# Interface mutations in a minibinder against a DUF1990 domain-containing protein

The starting design was a helical minibinder of 71 residues, modelled against a DUF1990 domain-containing protein.

Target sequence: MTRRPLDAVPKGMRASEHSAVVSAESIAAVASLVRTWEFKRRAGFEVPAGEPLPGREGVLAKRILGIRFAEPIRVVWADDHGFGYETRPGHPIYGEESFQIDARGVFTARSVSRPSNVFWMLMSPALRILQGRTHAKYVRIVQAAAAAVAG

Starting design: SLLARYLKEYFSLVPEFVSLKQAGDPAAEAVFQKALVTNRKIYDQAKLDGDDEIANAAIEMAKKLRGVNAQ

This is the structural model for those sequences.
Amino acid sequence: MTRRPLDAVPKGMRASEHSAVVSAESIAAVASLVRTWEFKRRAGFEVPAGEPLPGREGVLAKRILGIRFAEPIRVVWADDHGFGYETRPGHPIYGEESFQIDARGVFTARSVSRPSNVFWMLMSPALRILQGRTHAKYVRIVQAAAAAVAG
Amino acid sequence: SLLARYLKEYFSLVPEFVSLKQAGDPAAEAVFQKALVTNRKIYDQAKLDGDDEIANAAIEMAKKLRGVNAQ
């Protein structure tokens, strides 16, 4: 669902996309950051053991406002330059996220989601803003890694 | 920060409100009122901090909270 830009967002869901262009010489370094979960680790996540591979389940976790939020997921696709996962029961949102770097050096973090239940729906306006800030942080982490290669 | 404290307080009240509301327990009303007060604090503090995104989120959270309470 998120591997490519959507023509239309599924009813009841929201789409988001954050991207940045990095140099061609840094593409491999960015791909490594993505494929090893390292970009999420640098953003403050506890990440699953092992690289993302299709069908592999795991739990991401992040502390927001001092509260630990567990985010169970299942990887639905992966290649040398990116991966995507869907959310599993217990996750605050229902949907998919993807993270990839293309041959032109465009890194993209993409999501399509809705709150998973009424409890999360009641918090979703604030959580959506915080998620957007997290995706912007991924872009900054990727850009910093790319700059280190060029430097 | 004070904004983060208020957000955490609101997030603590929401599970209690939802549980009581789903059980049909009239105690839900008191928790609802506390959540609205906390939500106003989020809005006021976000405006003081210059965080219009969170201030707008507080408006939307209050609307959603009222909608659930009316059910």

Every structure and every effect on binding reported here came from computation, not from experiment.

The binder met the target with helices 1 and 3. From helix 1, Leu7, Phe11 and Val14 covered a hydrophobic patch that included target Leu65, Phe119, Leu122 and Met123. Helix 3 set Ala57 and Met61 against target Pro125 and Ala126, while Glu53 and the loop residue Asp51 formed salt bridges with target Arg133. Each mutant was made from the running best and compared with it. Residues belong to the binder unless identified as the target's.

## 1. Glu53Lys/Lys64Arg

Glu53Lys/Lys64Arg was computed to be unfavorable, and the starting design stayed. Lys53 still touched target Ile129 but lost the salt bridge to target Arg133. Arg64 gained hydrogen bonds to target Ser124 and the backbone of target Met121, yet lay near the like charge of target Arg128. Either mutation may have suited this basic surface poorly.

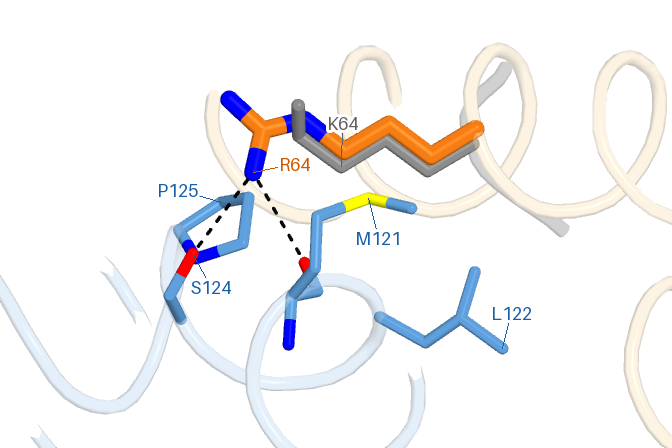
Lys64Arg beside target Met121, Ser124 and Pro125, with the old side chain gray, the new one orange and target residues blue. These views use one predicted model apiece and draw its polar contacts as dashes; the text follows the consensus of the predictions, so the two can differ.

## 2. Ser12Phe

Ser12Phe was computed to be favorable and became the running best. Serine had made no steady contact, whereas phenylalanine reached Ile67 on a target strand. Neighboring Phe11 exchanged target Leu65 and Leu127 for target Phe69 and Phe119, and Tyr10 gained target Met123. Wider hydrophobic coverage probably accounted for the gain.

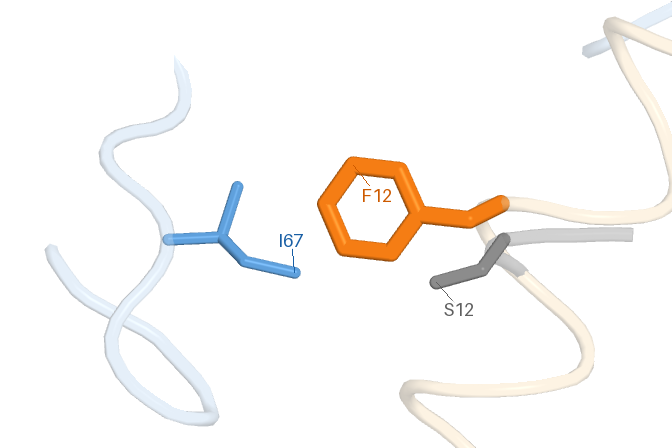
Ser12Phe beside target Ile67.

## 3. Leu7Asn

Computed to be strongly unfavorable, Leu7Asn was discarded. Leucine had rested against target Leu65, which asparagine only grazed, and Phe11 lost target Trp120 and Met123. A polar amide at this hydrophobic edge may have unsettled the seating of helix 1.

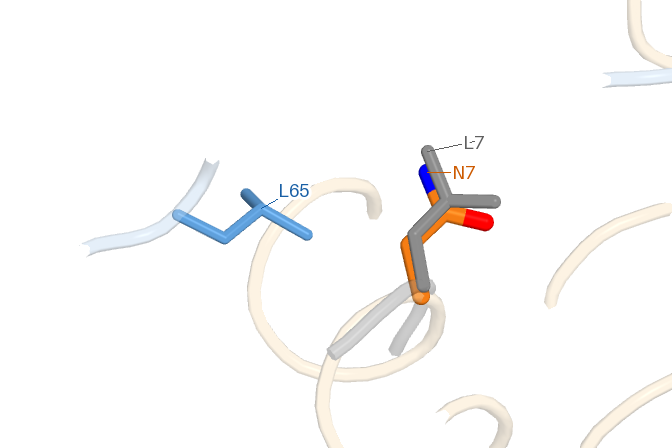
Leu7Asn beside target Leu65.

## 4. Glu60Val

Glu60Val was computed to be highly unfavorable and was dropped. Valine kept the contact with target Pro125 but lost glutamate's salt bridge to target Arg128. The cost may have come less from charge than from placing a short, apolar side chain, poorly suited to helices, at a polar edge of helix 3.

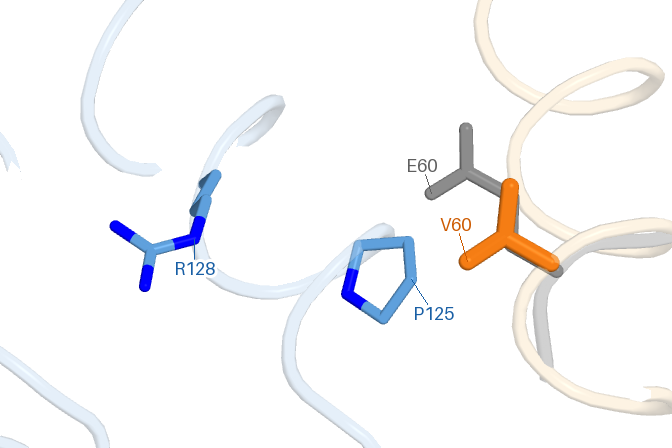
Glu60Val with target Pro125 and Arg128.

## 5. Phe11Val/Glu60Gln

The computed effect of Phe11Val/Glu60Gln was about neutral, leaving the running best unchanged. Phe11 had lain against target Ile67, Phe69, Phe119, Trp120 and Met123, while valine made only glancing contacts. Gln60 retained target Pro125 without the salt bridge. The contacts did not explain this tolerance, although it suggested that a long polar side chain could suffice at position 60.

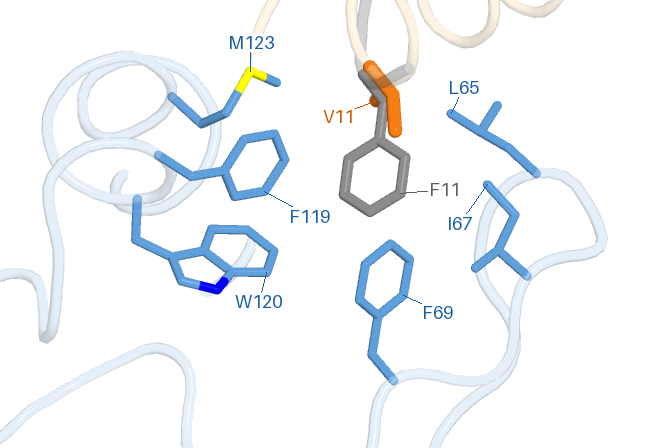
Phe11Val among target Leu65, Ile67, Phe69, Phe119, Trp120 and Met123.

## 6. Pro15Lys/Lys63Gln

Pro15Lys/Lys63Gln was computed to be favorable, and both mutations were carried forward. Lys15 touched target Phe119 as proline had, and Val18 shifted from target Val118 to that same ring. Position 63 had no steady target contact before or after. Removing proline may have regularized helix 1, but neither mutation was tested alone.

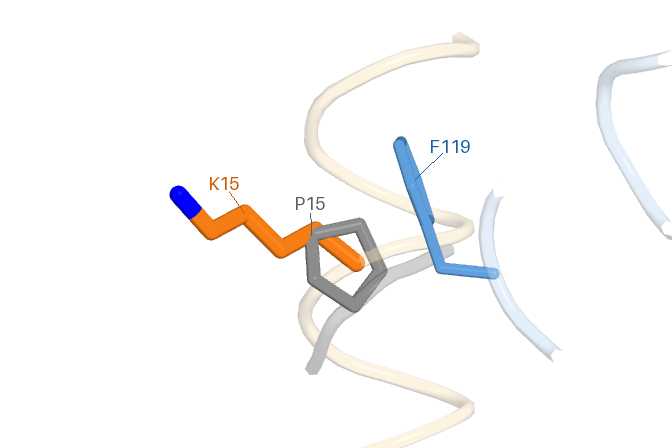
Pro15Lys beside target Phe119.

## 7. Met61Arg

Met61Arg was rejected, its computed effect being strongly unfavorable. Methionine had covered target Met123, Pro125 and Ala126; arginine instead met target Leu122 and Met123. Despite a new hydrogen bond from Tyr10 to the target backbone, Phe11, Val14 and Ile54 each lost a contact. The apolar center of the interface probably accommodated a charge poorly.

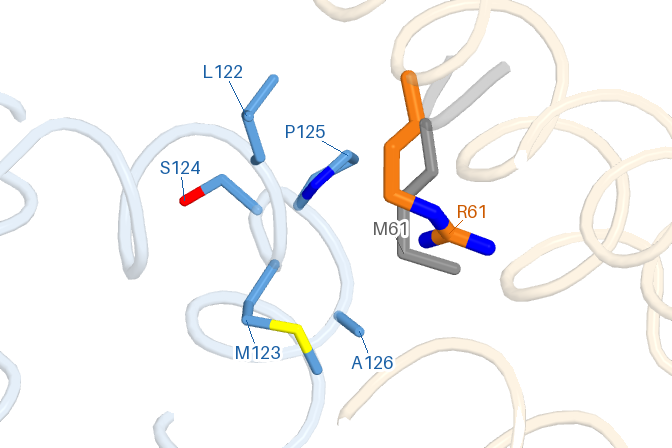
Met61Arg with target residues Leu122 through Ala126.

## 8. Thr38Val/Lys64Leu

Thr38Val/Lys64Leu was computed to make little difference and was not retained. Position 38, in helix 2, had no steady target contact in either form. Leu64 touched target Met121, Leu122 and Pro125 just as lysine had, suggesting that the hydrocarbon part of lysine supplied this packing.

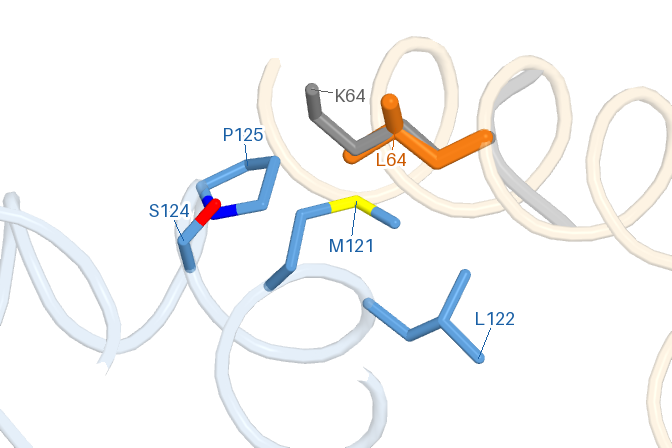
Lys64Leu with target Met121, Leu122, Ser124 and Pro125.

## 9. Asp51Glu/Leu65Met

Computed to be favorable, Asp51Glu/Leu65Met became the running best. Glu51 preserved the salt bridge to target Arg133, and binder Met65 preserved the contact with target Leu122, while Ile54 drew away from target Ile129. The longer side chains may have reached their partners more comfortably, but the contacts gave no clear explanation.

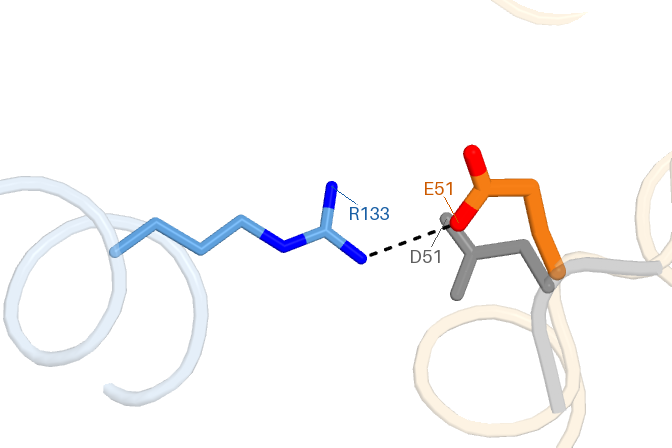
Asp51Glu beside target Arg133.

## 10. Glu51Pro/Glu53Asn

Glu51Pro/Glu53Asn was computed to be severely unfavorable and was set aside. Both glutamates had paired with target Arg133, and Glu53 had also touched target Ile129. The mutant could not be placed reliably on the target, so its contacts were unknown. Removing both acids, or constraining the loop with proline, may have been responsible.

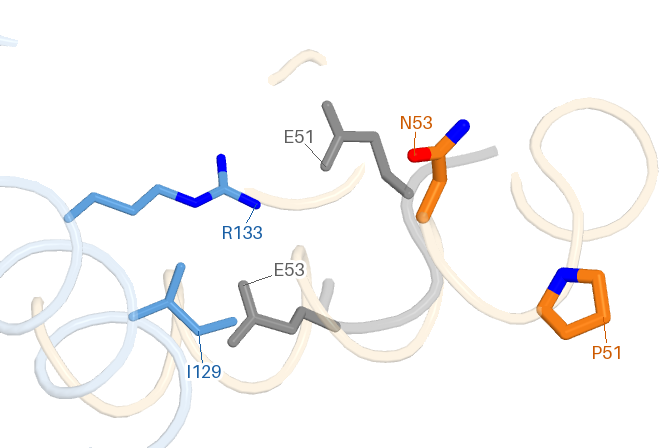
Glu51Pro/Glu53Asn, laid onto the earlier design's pose, with target Ile129 and Arg133.

## 11. Val14Trp/Ala57Gln

The computed effect of Val14Trp/Ala57Gln was strongly unfavorable, so the running best stood. Val14 had fitted among target Phe119, Leu122 and Met123, and Ala57 against target Pro125. No dependable binding arrangement emerged for the mutant. Both mutations enlarged small interface residues, making crowding at either site a plausible cause.

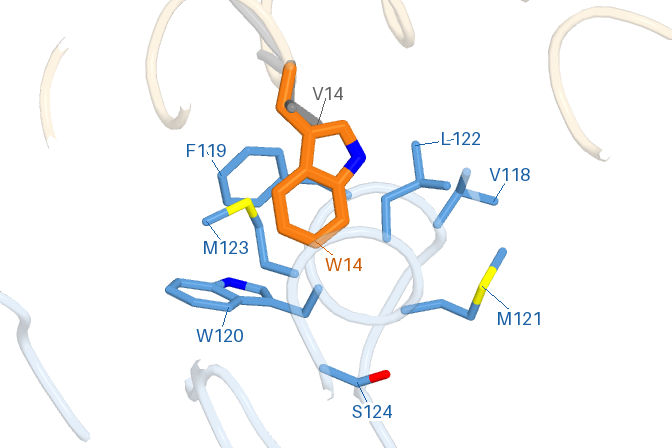
Val14Trp, superimposed on the earlier design's pose, with target residues Val118 through Ser124.

## 12. Lys15Met/Ile54Asp

Lys15Met/Ile54Asp was computed to be unfavorable and was not kept. Met15 maintained the contact with target Phe119. Ile54 had only brushed target Ile129 and Arg133, and aspartate formed a salt bridge with the latter. However, Phe11 lost target Trp120 and Met61 lost target Ala126, which may have outweighed the added ion pair.

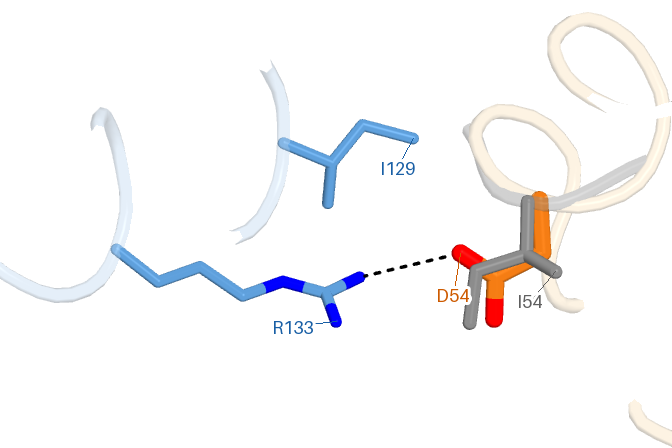
Ile54Asp with target Ile129 and Arg133.

## 13. Lys8Arg

Lys8Arg was computed to be essentially neutral, and lysine stayed. Lys8 had lain against target Leu65 and Ile67; arginine kept the second contact and hydrogen-bonded to the backbone of target Leu65. Trading packing for a hydrogen bond apparently brought no net benefit.

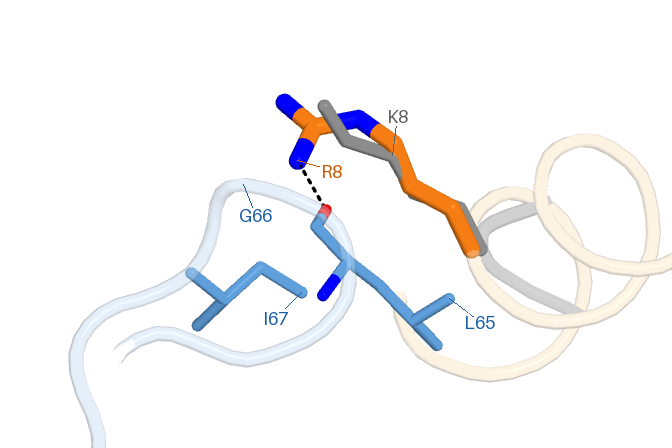
Lys8Arg with target Leu65, Gly66 and Ile67.

## 14. Tyr10Phe/Lys64Leu

Tyr10Phe/Lys64Leu left computed binding about the same and was not adopted. Phe10 kept target Met123, and Leu64 kept target Met121, Leu122 and Pro125, although Phe11 lost target Met123. The tyrosine hydroxyl and the lysine charge both appeared dispensable.

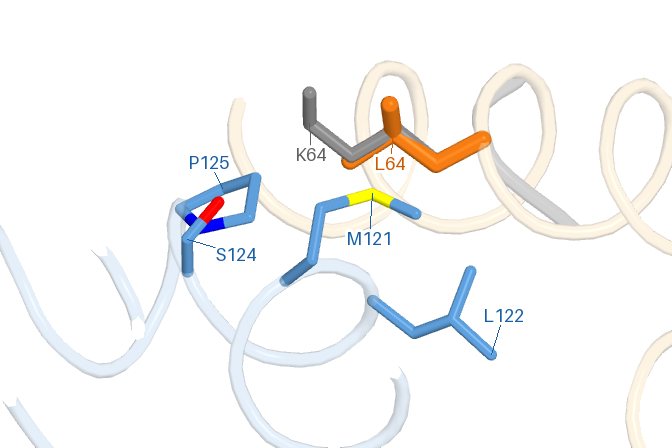
Lys64Leu beside target Met121, Leu122, Ser124 and Pro125.

## 15. Glu51Lys

Computed to be roughly neutral, Glu51Lys did not displace the running best. The salt bridge to target Arg133 disappeared, and lysine found no steady target partner. Glu53 may have been enough to pair with that arginine, with the loop letting lysine point away.

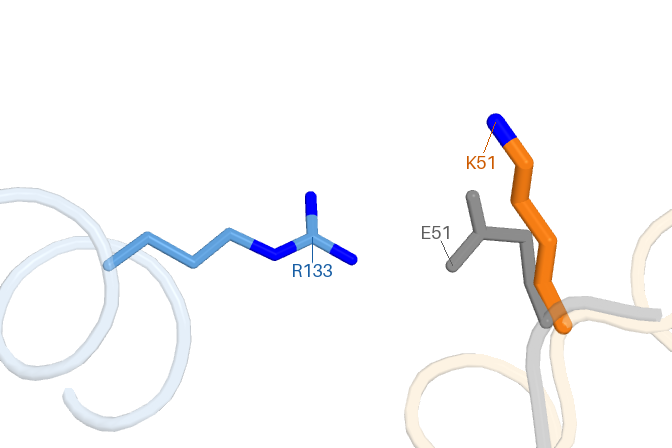
Glu51Lys beside target Arg133.

## 16. Tyr10Ile/Lys64Met

Tyr10Ile/Lys64Met was computed to be unfavorable and was discarded. Ile10 still met target Met123, and Met64 retained target Met121, Leu122 and Pro125. Leu3 gained target Ala126, Ile129 and Leu130, but Met61 lost target Pro125 and Ala126. Losing the aromatic ring may have shifted the helices, though a role for Met64 could not be excluded.

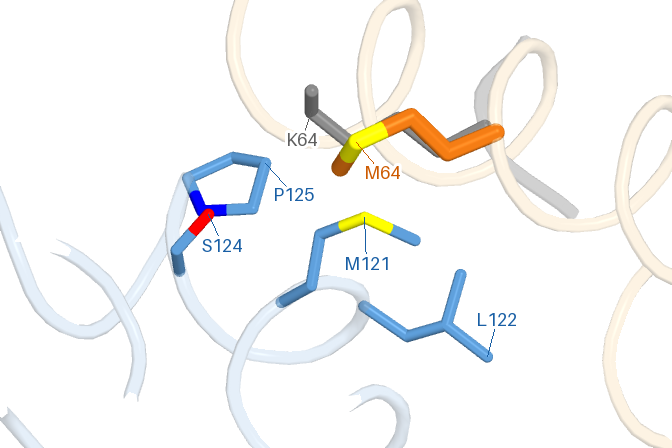
Lys64Met with target Met121, Leu122, Ser124 and Pro125.

## The best design and the target's preferences

The best design was mutant 9, carrying Ser12Phe/Pro15Lys/Asp51Glu/Lys63Gln/Leu65Met. Its binding was computed to be far more favorable than that of the starting design, and its interface was predicted with confidence.

Final design: SLLARYLKEYFFLVKEFVSLKQAGDPAAEAVFQKALVTNRKIYDQAKLDGEDEIANAAIEMAQKMRGVNAQ

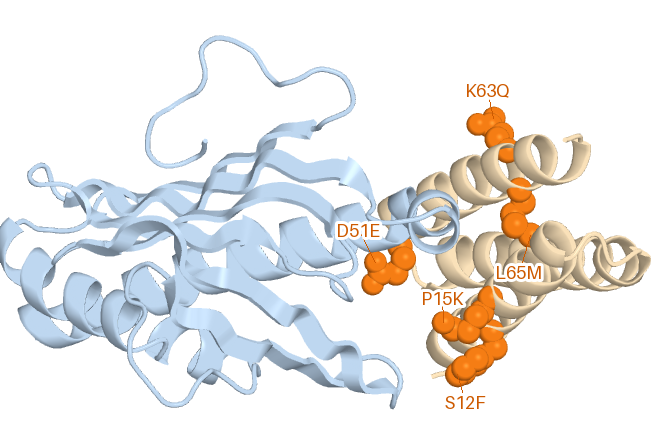
The whole final complex, with the target pale blue, the binder pale orange and side chains that differ from the start as orange spheres.

The predictions favored a hydrophobic face on helix 1, with Phe12 against target Ile67, Val14 among target Phe119, Leu122 and Met123, leucine rather than asparagine at position 7, and possibly an aromatic ring at position 10. Phe11 made broad contacts, yet valine was tolerated there alongside Glu60Gln. On helix 3, they favored apolar Met61 over target Met123, Pro125 and Ala126, a long polar residue at position 60, and lysine or leucine at position 64. Met65 against target Leu122 was favored jointly with Glu51, as was Lys15 jointly with Gln63.

Near target Arg133, the better designs kept an acid at position 53, whereas the charge at position 51 was dispensable. The predictions weighed most heavily against asparagine at position 7, valine at position 60, arginine at position 61, enlarging Val14 and Ala57 together, and replacing the acids at positions 51 and 53 with proline and asparagine.